The binder covers a largely helical surface on a GntR C-terminal domain-containing protein from Pseudomonadota. This surface takes in the acidic end of the target chain, a neighbouring nonpolar patch, and a helix that presents charged and aromatic side chains. The binder, an 88-residue miniprotein, meets it with its first helix, its first strand and nearby loops. All structures and binding effects described here come from computation, not from measurement.

Target sequence: MELTKRFSDRELEQIVEEATIYMCACPGQVAAQLRSLRELFRYQLQCEVEPGNDLAVHRAIADATARAHVVMEACMEEVLAIEGWDRKTLQMPEGLRRKRSDLLAAED

Starting binder sequence: SRLERRKRLAEVQRELYHILEELVEAAEAKTGRAWYYSLDVHFDENGDLAAIIVTVEKHKGPTYTVTESDADEALRRVLELAREILSQ

Predicted structure:
Amino acid sequence: MELTKRFSDRELEQIVEEATIYMCACPGQVAAQLRSLRELFRYQLQCEVEPGNDLAVHRAIADATARAHVVMEACMEEVLAIEGWDRKTLQMPEGLRRKRSDLLAAED
Amino acid sequence: SRLERRKRLAEVQRELYHILEELVEAAEAKTGRAWYYSLDVHFDENGDLAAIIVTVEKHKGPTYTVTESDADEALRRVLELAREILSQ
Repeated sequence: MELTKRFSDRELEQIVEEATIYMCACPGQVAAQLRSLRELFRYQLQCEVEPGNDLAVHRAIADATARAHVVMEACMEEVLAIEGWDRKTLQMPEGLRRKRSDLLAAED
Repeated sequence: SRLERRKRLAEVQRELYHILEELVEAAEAKTGRAWYYSLDVHFDENGDLAAIIVTVEKHKGPTYTVTESDADEALRRVLELAREILSQ
């Protein structure tokens, strides 16, 4: 069983970096949750292959995690679109980027 | 500047992900058990860094936690933790 990934780990990394630099918390929050879901999924799959584990519980969690991951990736696409990020470069709109750069540079 | 602190934080986040991904791969190769990590970054109401929280966990084993409010210190401590885990 594997997660389908619409955003690669590298793309999530880029989203988090952009969000961190320019204080755009929402896309960064969604990206962090996507990474957490990927780790939970991996944990549950490892539990499934170990002797003595309750297979039904681990399968239930892994399946729910995969469905939540699909939902949250769709959320990421929507949030990026709403905030005007370029889907290919994973950068916020240039005008907003520049405004935030100037604001952050001036706040010392 | 605040911009420079944000850029440094983003650099540290990228470096931490790289270190943690390499650490769990190497730790798994060494111990024969799966390892996991998490990296959480929290900001205060002013948008300044409040906490970086890193966990590293051996499957059904111990969990190690680094909590720092400074990006460079978090990086230093996670590097130290990685060395300690791989020296076991």

Mutations always refer to the binder. Each variant is built on, and compared with, the reference: the best design so far, initially the starting sequence.

Variant 1 carries R5→M + Y17→L in the first helix, where R5 forms a salt bridge with target D108 and Y17 lies against target R35. The pair yields a binder predicted to grip the target about as firmly as the reference does. M5 has no lasting contact, while L17 keeps target R35 and adds E13. Neither the salt bridge nor the aromatic ring appears essential, and the reference stays.

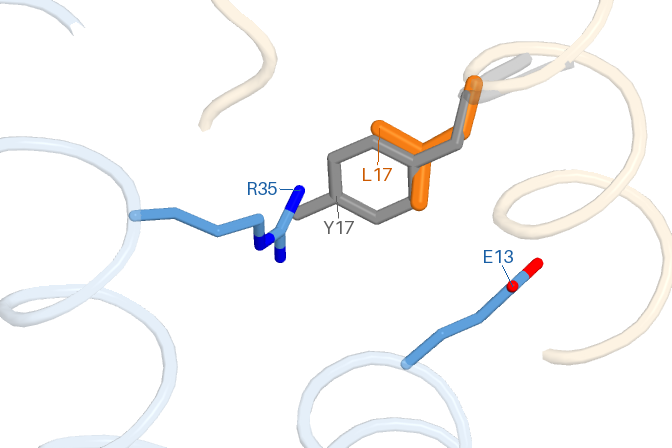
Y17→L beside target E13 and R35, with the old side chain in gray, the new one in orange and target residues in blue. Throughout, dashed lines are the polar contacts of just the one model drawn; the discussion ignores those that don't recur across predictions.

Variant 2, E25→R + E45→A, replaces glutamates in the first helix and a loop, neither in steady contact with the target. In the model, the change seems to enhance affinity. The new side chains make no steady contact either, so contacts do not explain the gain. A less negative binder may suit this acidic target, but the two mutations cannot be told apart. Both are carried into the new reference.

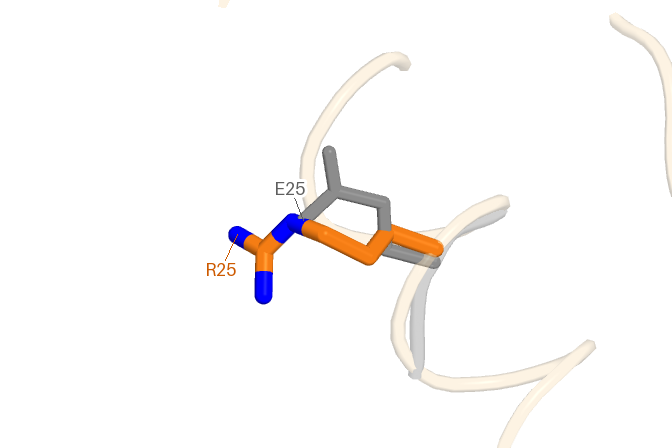
E25→R, with no target residue near enough to be drawn.

Variant 3 combines K7→W + E57→Y. K7, in the first helix, rests on target I21, and E57, in the second strand, grazes target Y43. Introducing the two rings brings no appreciable shift in predicted binding. W7 stays on target I21 and Y57 settles against Y43. Binder H59 gains a hydrogen bond to target Y43, while binder K60 loses its salt bridge to target E50. Gains and losses may cancel, and neither mutation is kept.

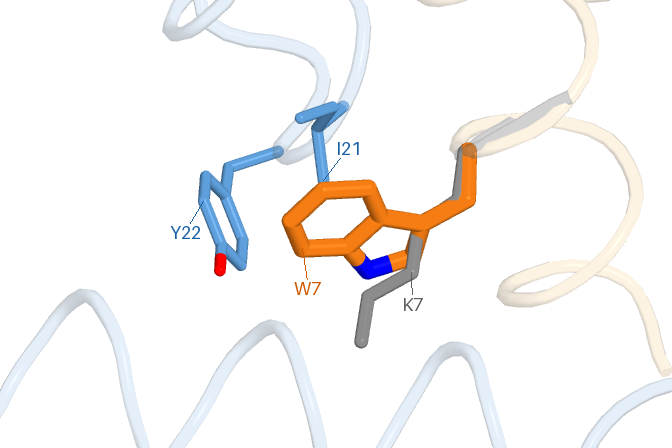
K7→W beside target I21 and Y22.

Variant 4 places R2→M + L3→K at the start of the first helix. R2 contacts target M23 and L104 and pairs with E107, L3 nestles against target S101, L104 and A105, and both make main-chain hydrogen bonds to the target. The prediction is that this is likely a large setback. M2 loses target M23 and E107, K3 hydrogen-bonds to target S101 but leaves A105, and the original main-chain bonds disappear. Removing a paired charge and putting a new one against a nonpolar patch could each contribute.

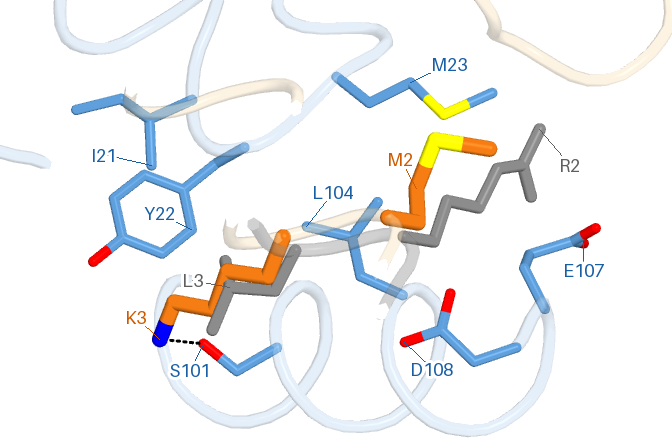
R2→M + L3→K among target residues including M23, S101, L104, E107 and D108.

Variant 5, L3→W + A10→Y, changes the same leucine beside target L104, along with a helix alanine that sits against target T20 and I21. Here the computed call is that binding is sharply down. The binder cannot be placed reliably, so no new contacts can be described. Large rings may not fit where the helix runs close to the target.

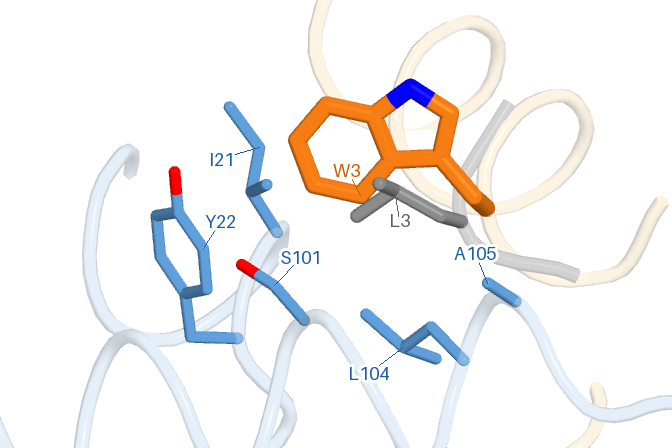
L3→W with target I21, Y22, S101, L104 and A105.

Variant 6 makes the substitutions L3→M + R5→K. In the reference, L3 touches target S101, L104 and A105, and R5 only brushes target D108. The resulting binder is expected to grip far less firmly. M3 reaches target Y22 but gives up A105 and the main-chain bond to L104, and K5 has no steady partner. Binder R2 also loses target M23 and its own main-chain bond to L104, suggesting that even conservative changes here can dislodge the end of the helix.

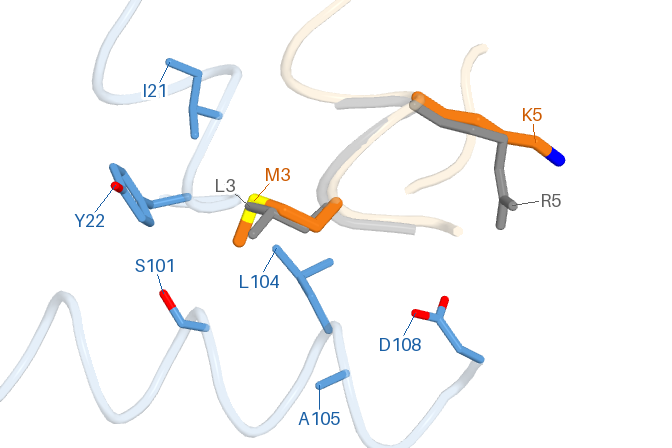
L3→M + R5→K near target Y22, S101, L104, A105 and D108.

Variant 7 is L3→I + R6→I. L3 leans on target L104 and its neighbours, while R6, a helical turn along, hydrogen-bonds to the backbone of target T20 and lies across I21 and M23. The pair seems to diminish modelled affinity greatly, and no dependable bound arrangement emerges. Isoleucine cannot supply the arginine's side-chain hydrogen bond, and its branching close to the backbone may fit poorly at either position.

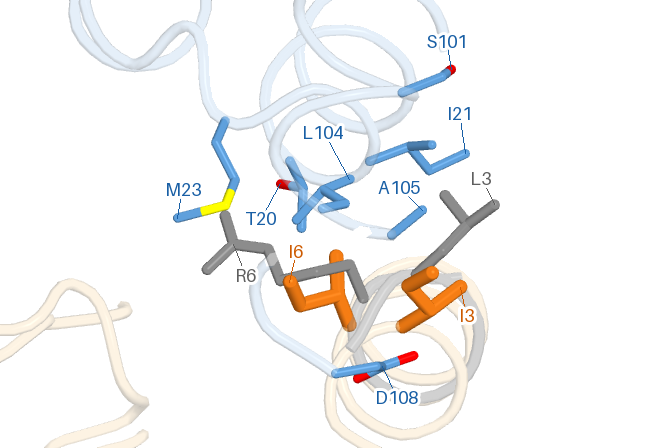
L3→I + R6→I near target T20, I21, M23, L104 and A105.

Variant 8 joins L3→M + A10→H, at the leucine against target S101, L104 and A105 and the alanine against target T20 and I21. With these introduced, the result is a steep decline in predicted binding. The complex is too uncertain for contacts to be read. Histidine may crowd the alanine's site, although L3→M also features in variant 6 and could account for much of the loss.

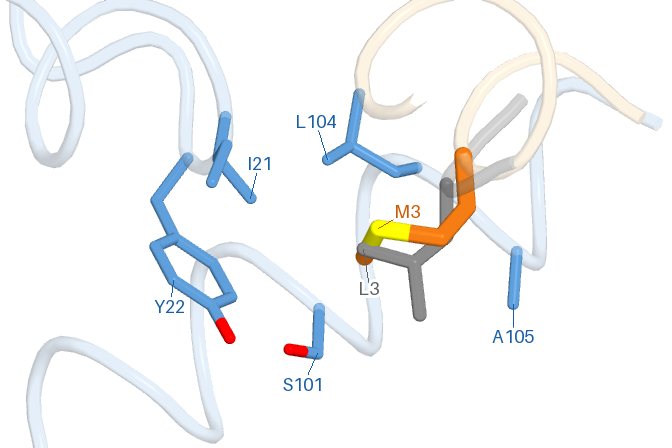
L3→M with target I21, Y22, S101, L104 and A105.

Variant 9, T31→S + T67→S, trims a methyl group from residues in the first helix and third strand that have no regular target contact. By computation it is likely a wash. The serines also stay clear of the target, which probably explains the lack of effect, and the reference is unchanged.

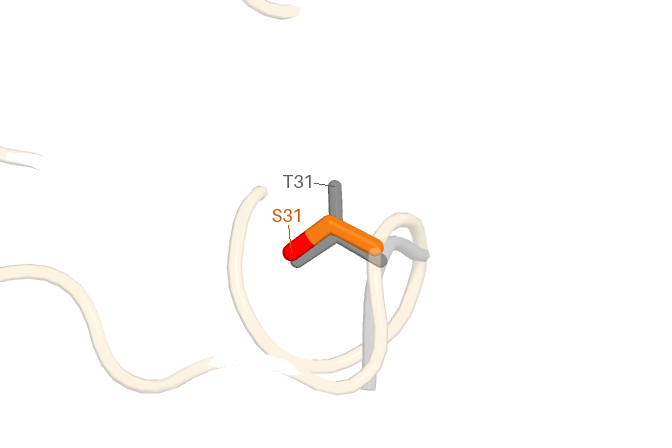
T31→S, with no target residue within drawing distance.

Variant 10 introduces S1→W + Y17→W. The terminal S1 touches target A105, and Y17 touches target R35. The prediction puts binding far down. W1 moves to target D108, and W17 spreads over target E13, V16 and R35. Meanwhile binder R2 loses its main-chain bonds to target L104 and E107, and binder Q13 its packing against target T20. The wider contact at position 17 apparently cannot offset a disturbed N-terminus, though either tryptophan could be responsible.

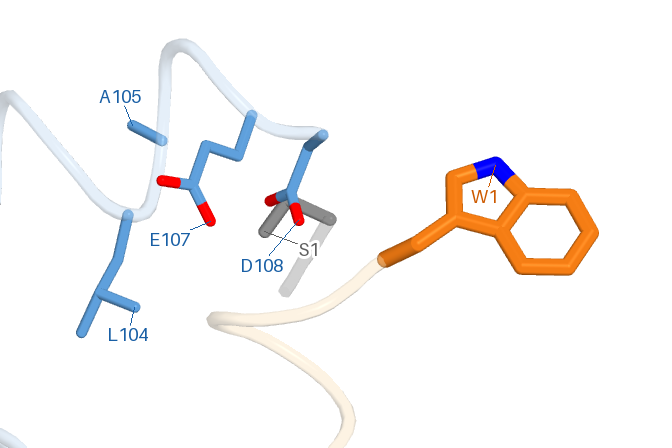
S1→W beside target L104, A105, E107 and D108.

Variant 11, S1→G + Y36→F, removes the side chain next to target A105 and the hydroxyl of a first-strand tyrosine that lies on target R42 and Y43. It yields a binder predicted to hold the target less firmly than the reference. F36 keeps both partners and adds target Q46, but G1 makes no stable contact, and binder R2 loses its salt bridge to target E107 and its main-chain bonds. The lost contacts point toward the glycine, which may make the terminus too flexible.

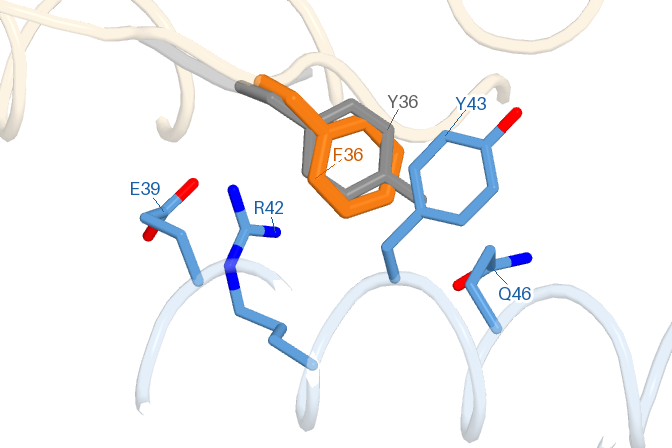
Y36→F with target E39, R42, Y43 and Q46.

Variant 12 carries L3→F + R5→I, replacing the leucine seated on target S101, L104 and A105 and the arginine that skims target D108. This appears to reduce computed affinity severely. F3 extends to target I21 and Y22 but loses A105 and the main-chain bond to L104, and I5 finds no partner. Binder R2 parts from target M23 and from the backbone of E107. As with methionine, a longer nonpolar side chain seems to reach new surface at the expense of backbone pairing.

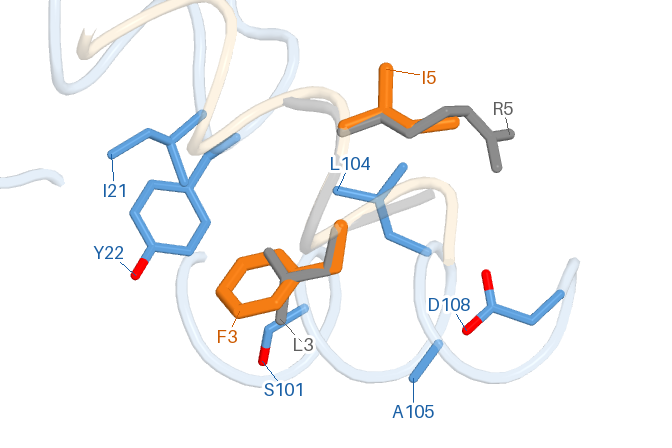
L3→F + R5→I near target I21, Y22, L104, A105 and D108.

Variant 13 makes D40→E + E57→I in the first and second strands. D40 has no steady target contact, and E57 lies at the fringe of target Y43. Introducing the pair gives a large improvement in predicted binding. Neither new residue engages the target steadily, but nearby contacts shift. Binder A34 gains target Y43 and C47, and binder E28 forms a salt bridge with target R42, while binder Y36, Y37 and H59 lose contacts with target R42, R35 and Q46, respectively. Isoleucine favors strands and may help the sheet seat differently, though the credit cannot be divided. Both mutations enter the reference.

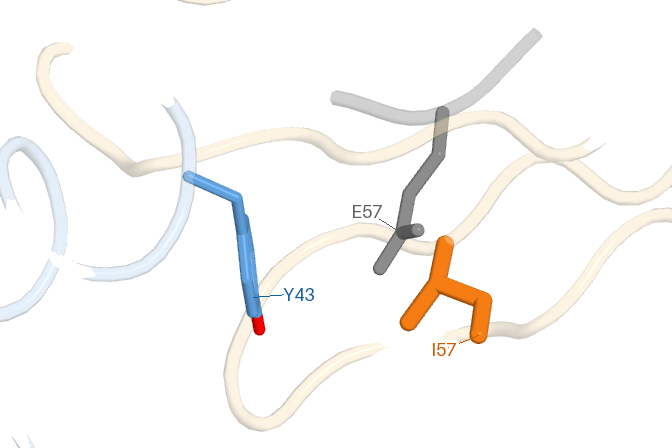
E57→I near target Y43.

Variant 14 is Y36→F + H59→G. Y36 now lies against target E39, L40 and Y43, and the loop residue H59 touches target Y43 and C47 and hydrogen-bonds to E50. The modelled outcome is probably neutral. F36 retains the same partners, whereas G59 keeps only a glancing contact with target Y43. The hydroxyl and the histidine side chain both look dispensable, which also supports glycine as the cause of the loss in variant 11. The reference stands.

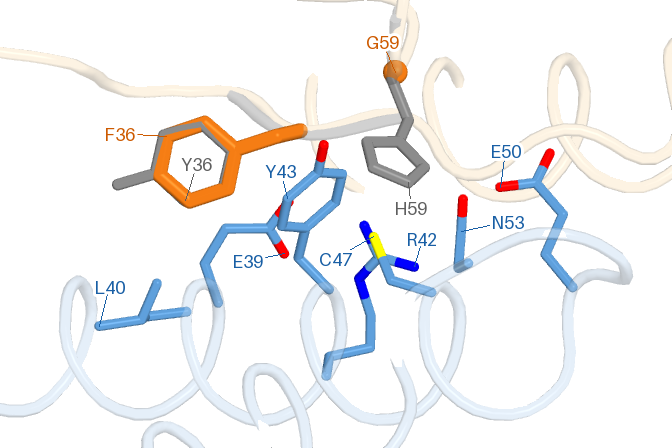
Y36→F + H59→G among target residues including E39, L40, Y43, C47 and E50.

Variant 15 pairs A10→I + N46→R. A10 faces target E17, T20 and I21, and N46, in a loop, only just reaches target M23. The call from the model is that binding is steeply down, with no trustworthy placement of the binder. Position 10 is again enlarged, this time with binder L3 intact, which strengthens the inference that space there is tight. A contribution from R46 cannot be excluded.

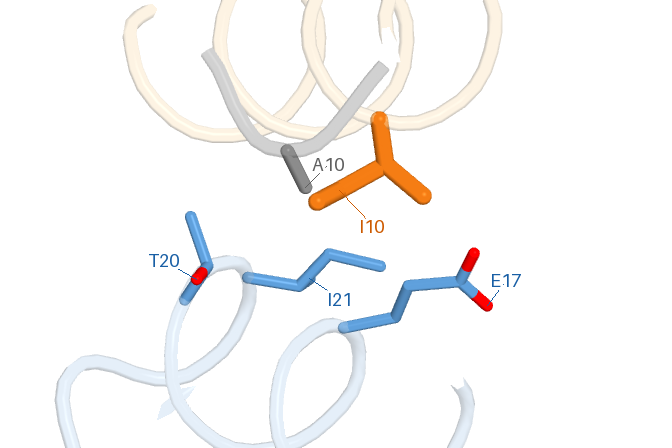
A10→I facing target E17, T20 and I21.

Variant 16 carries R14→K + W35→L. R14, in the first helix, touches target E13 and forms a salt bridge with target E17, while W35, in the first strand, bonds to target R42 through its backbone. The resulting binder is computed to grip about as firmly as the reference. These interactions all persist, presumably because lysine keeps the charge and the backbone bond does not need tryptophan. Neither mutation is adopted.

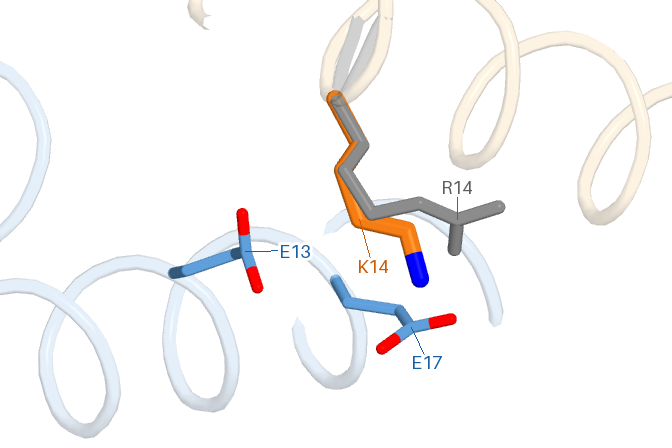
R14→K beside target E13 and E17.

Variant 17, R14→H + V24→K, alters the same partner of target E13 and E17, together with a helix valine at the edge of target E39 and R42. The pair seems to leave predicted affinity intact. H14 hydrogen-bonds to target E13 in place of the salt bridge, and K24 pairs with target E39. Binder E21 switches from target R35 to R42, which loses its bonds to binder E28 and W35. This charged network appears able to trade partners at little net cost, and the reference is retained.

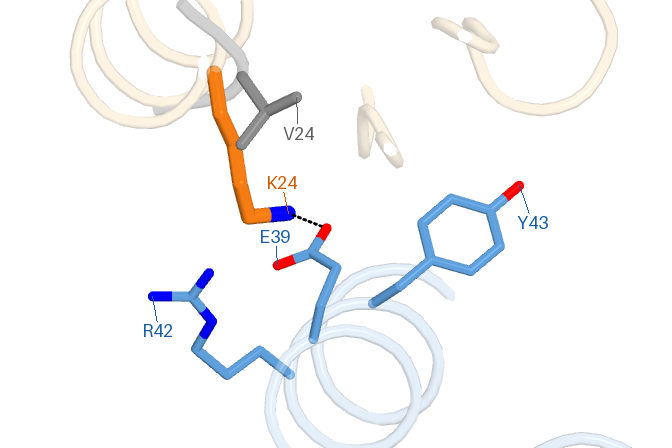
V24→K with target E39, R42 and Y43.

Variant 18 combines S1→G + L3→P. S1 touches target A105, and L3 rests on target L104 and A105, with a main-chain bond to L104. The change is expected to be a major setback. G1 scarcely reaches target D108, and P3 still touches L104 but without the bond. Binder R2 loses its main-chain bonds to target L104 and E107, bonding to D108 instead. Proline has no amide hydrogen to donate, which plausibly compounds the effect of a flexible glycine.

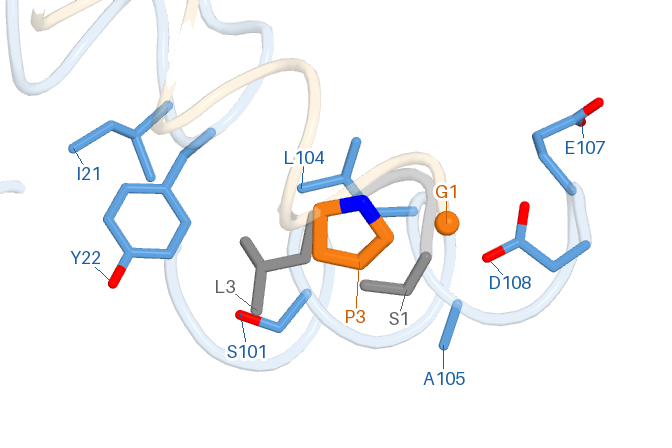
S1→G + L3→P near target S101, L104, A105, E107 and D108.

The best design overall is variant 13, which carries E25→R + D40→E + E45→A + E57→I. It is predicted to bind far better than the starting design, and its interface is modelled with confidence.

Final binder sequence: SRLERRKRLAEVQRELYHILEELVRAAEAKTGRAWYYSLEVHFDANGDLAAIIVTVIKHKGPTYTVTESDADEALRRVLELAREILSQ

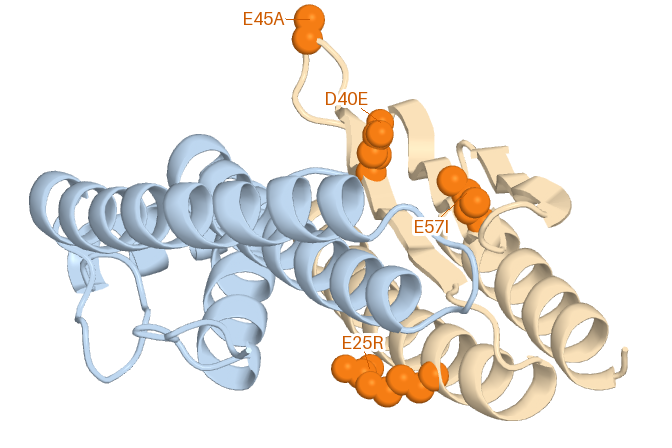
The final complex, with the target in pale blue, the binder in pale orange and the side chains that differ from the start as orange spheres.

Against this target, the predictions favor a binder whose N-terminus pairs with the backbone of target L104 and E107. That arrangement goes with serine at binder position 1, arginine at 2 to reach target M23 and E107, and leucine at 3. Further along the helix, they favor arginine at 6 and a residue as small as alanine at 10, both facing target T20 and I21. Every variant that replaces L3 or enlarges A10 fares far worse, although each includes a second mutation. Those changes are best avoided, as are glycine or tryptophan at position 1.

The rest of the modelled interface is more forgiving. It accommodates arginine, lysine or histidine at binder position 14 near target E13 and E17, tyrosine or phenylalanine at 36 against target Y43, and more than one pattern of charges opposite target R35, E39 and R42. Adding bulky aromatics brings no predicted benefit in the variants tried. The gains come from paired changes at positions with little direct contact, so the predictions favor preserving the N-terminal contacts while keeping R25 with A45 and E40 with I57, combinations that leave the binder less negatively charged.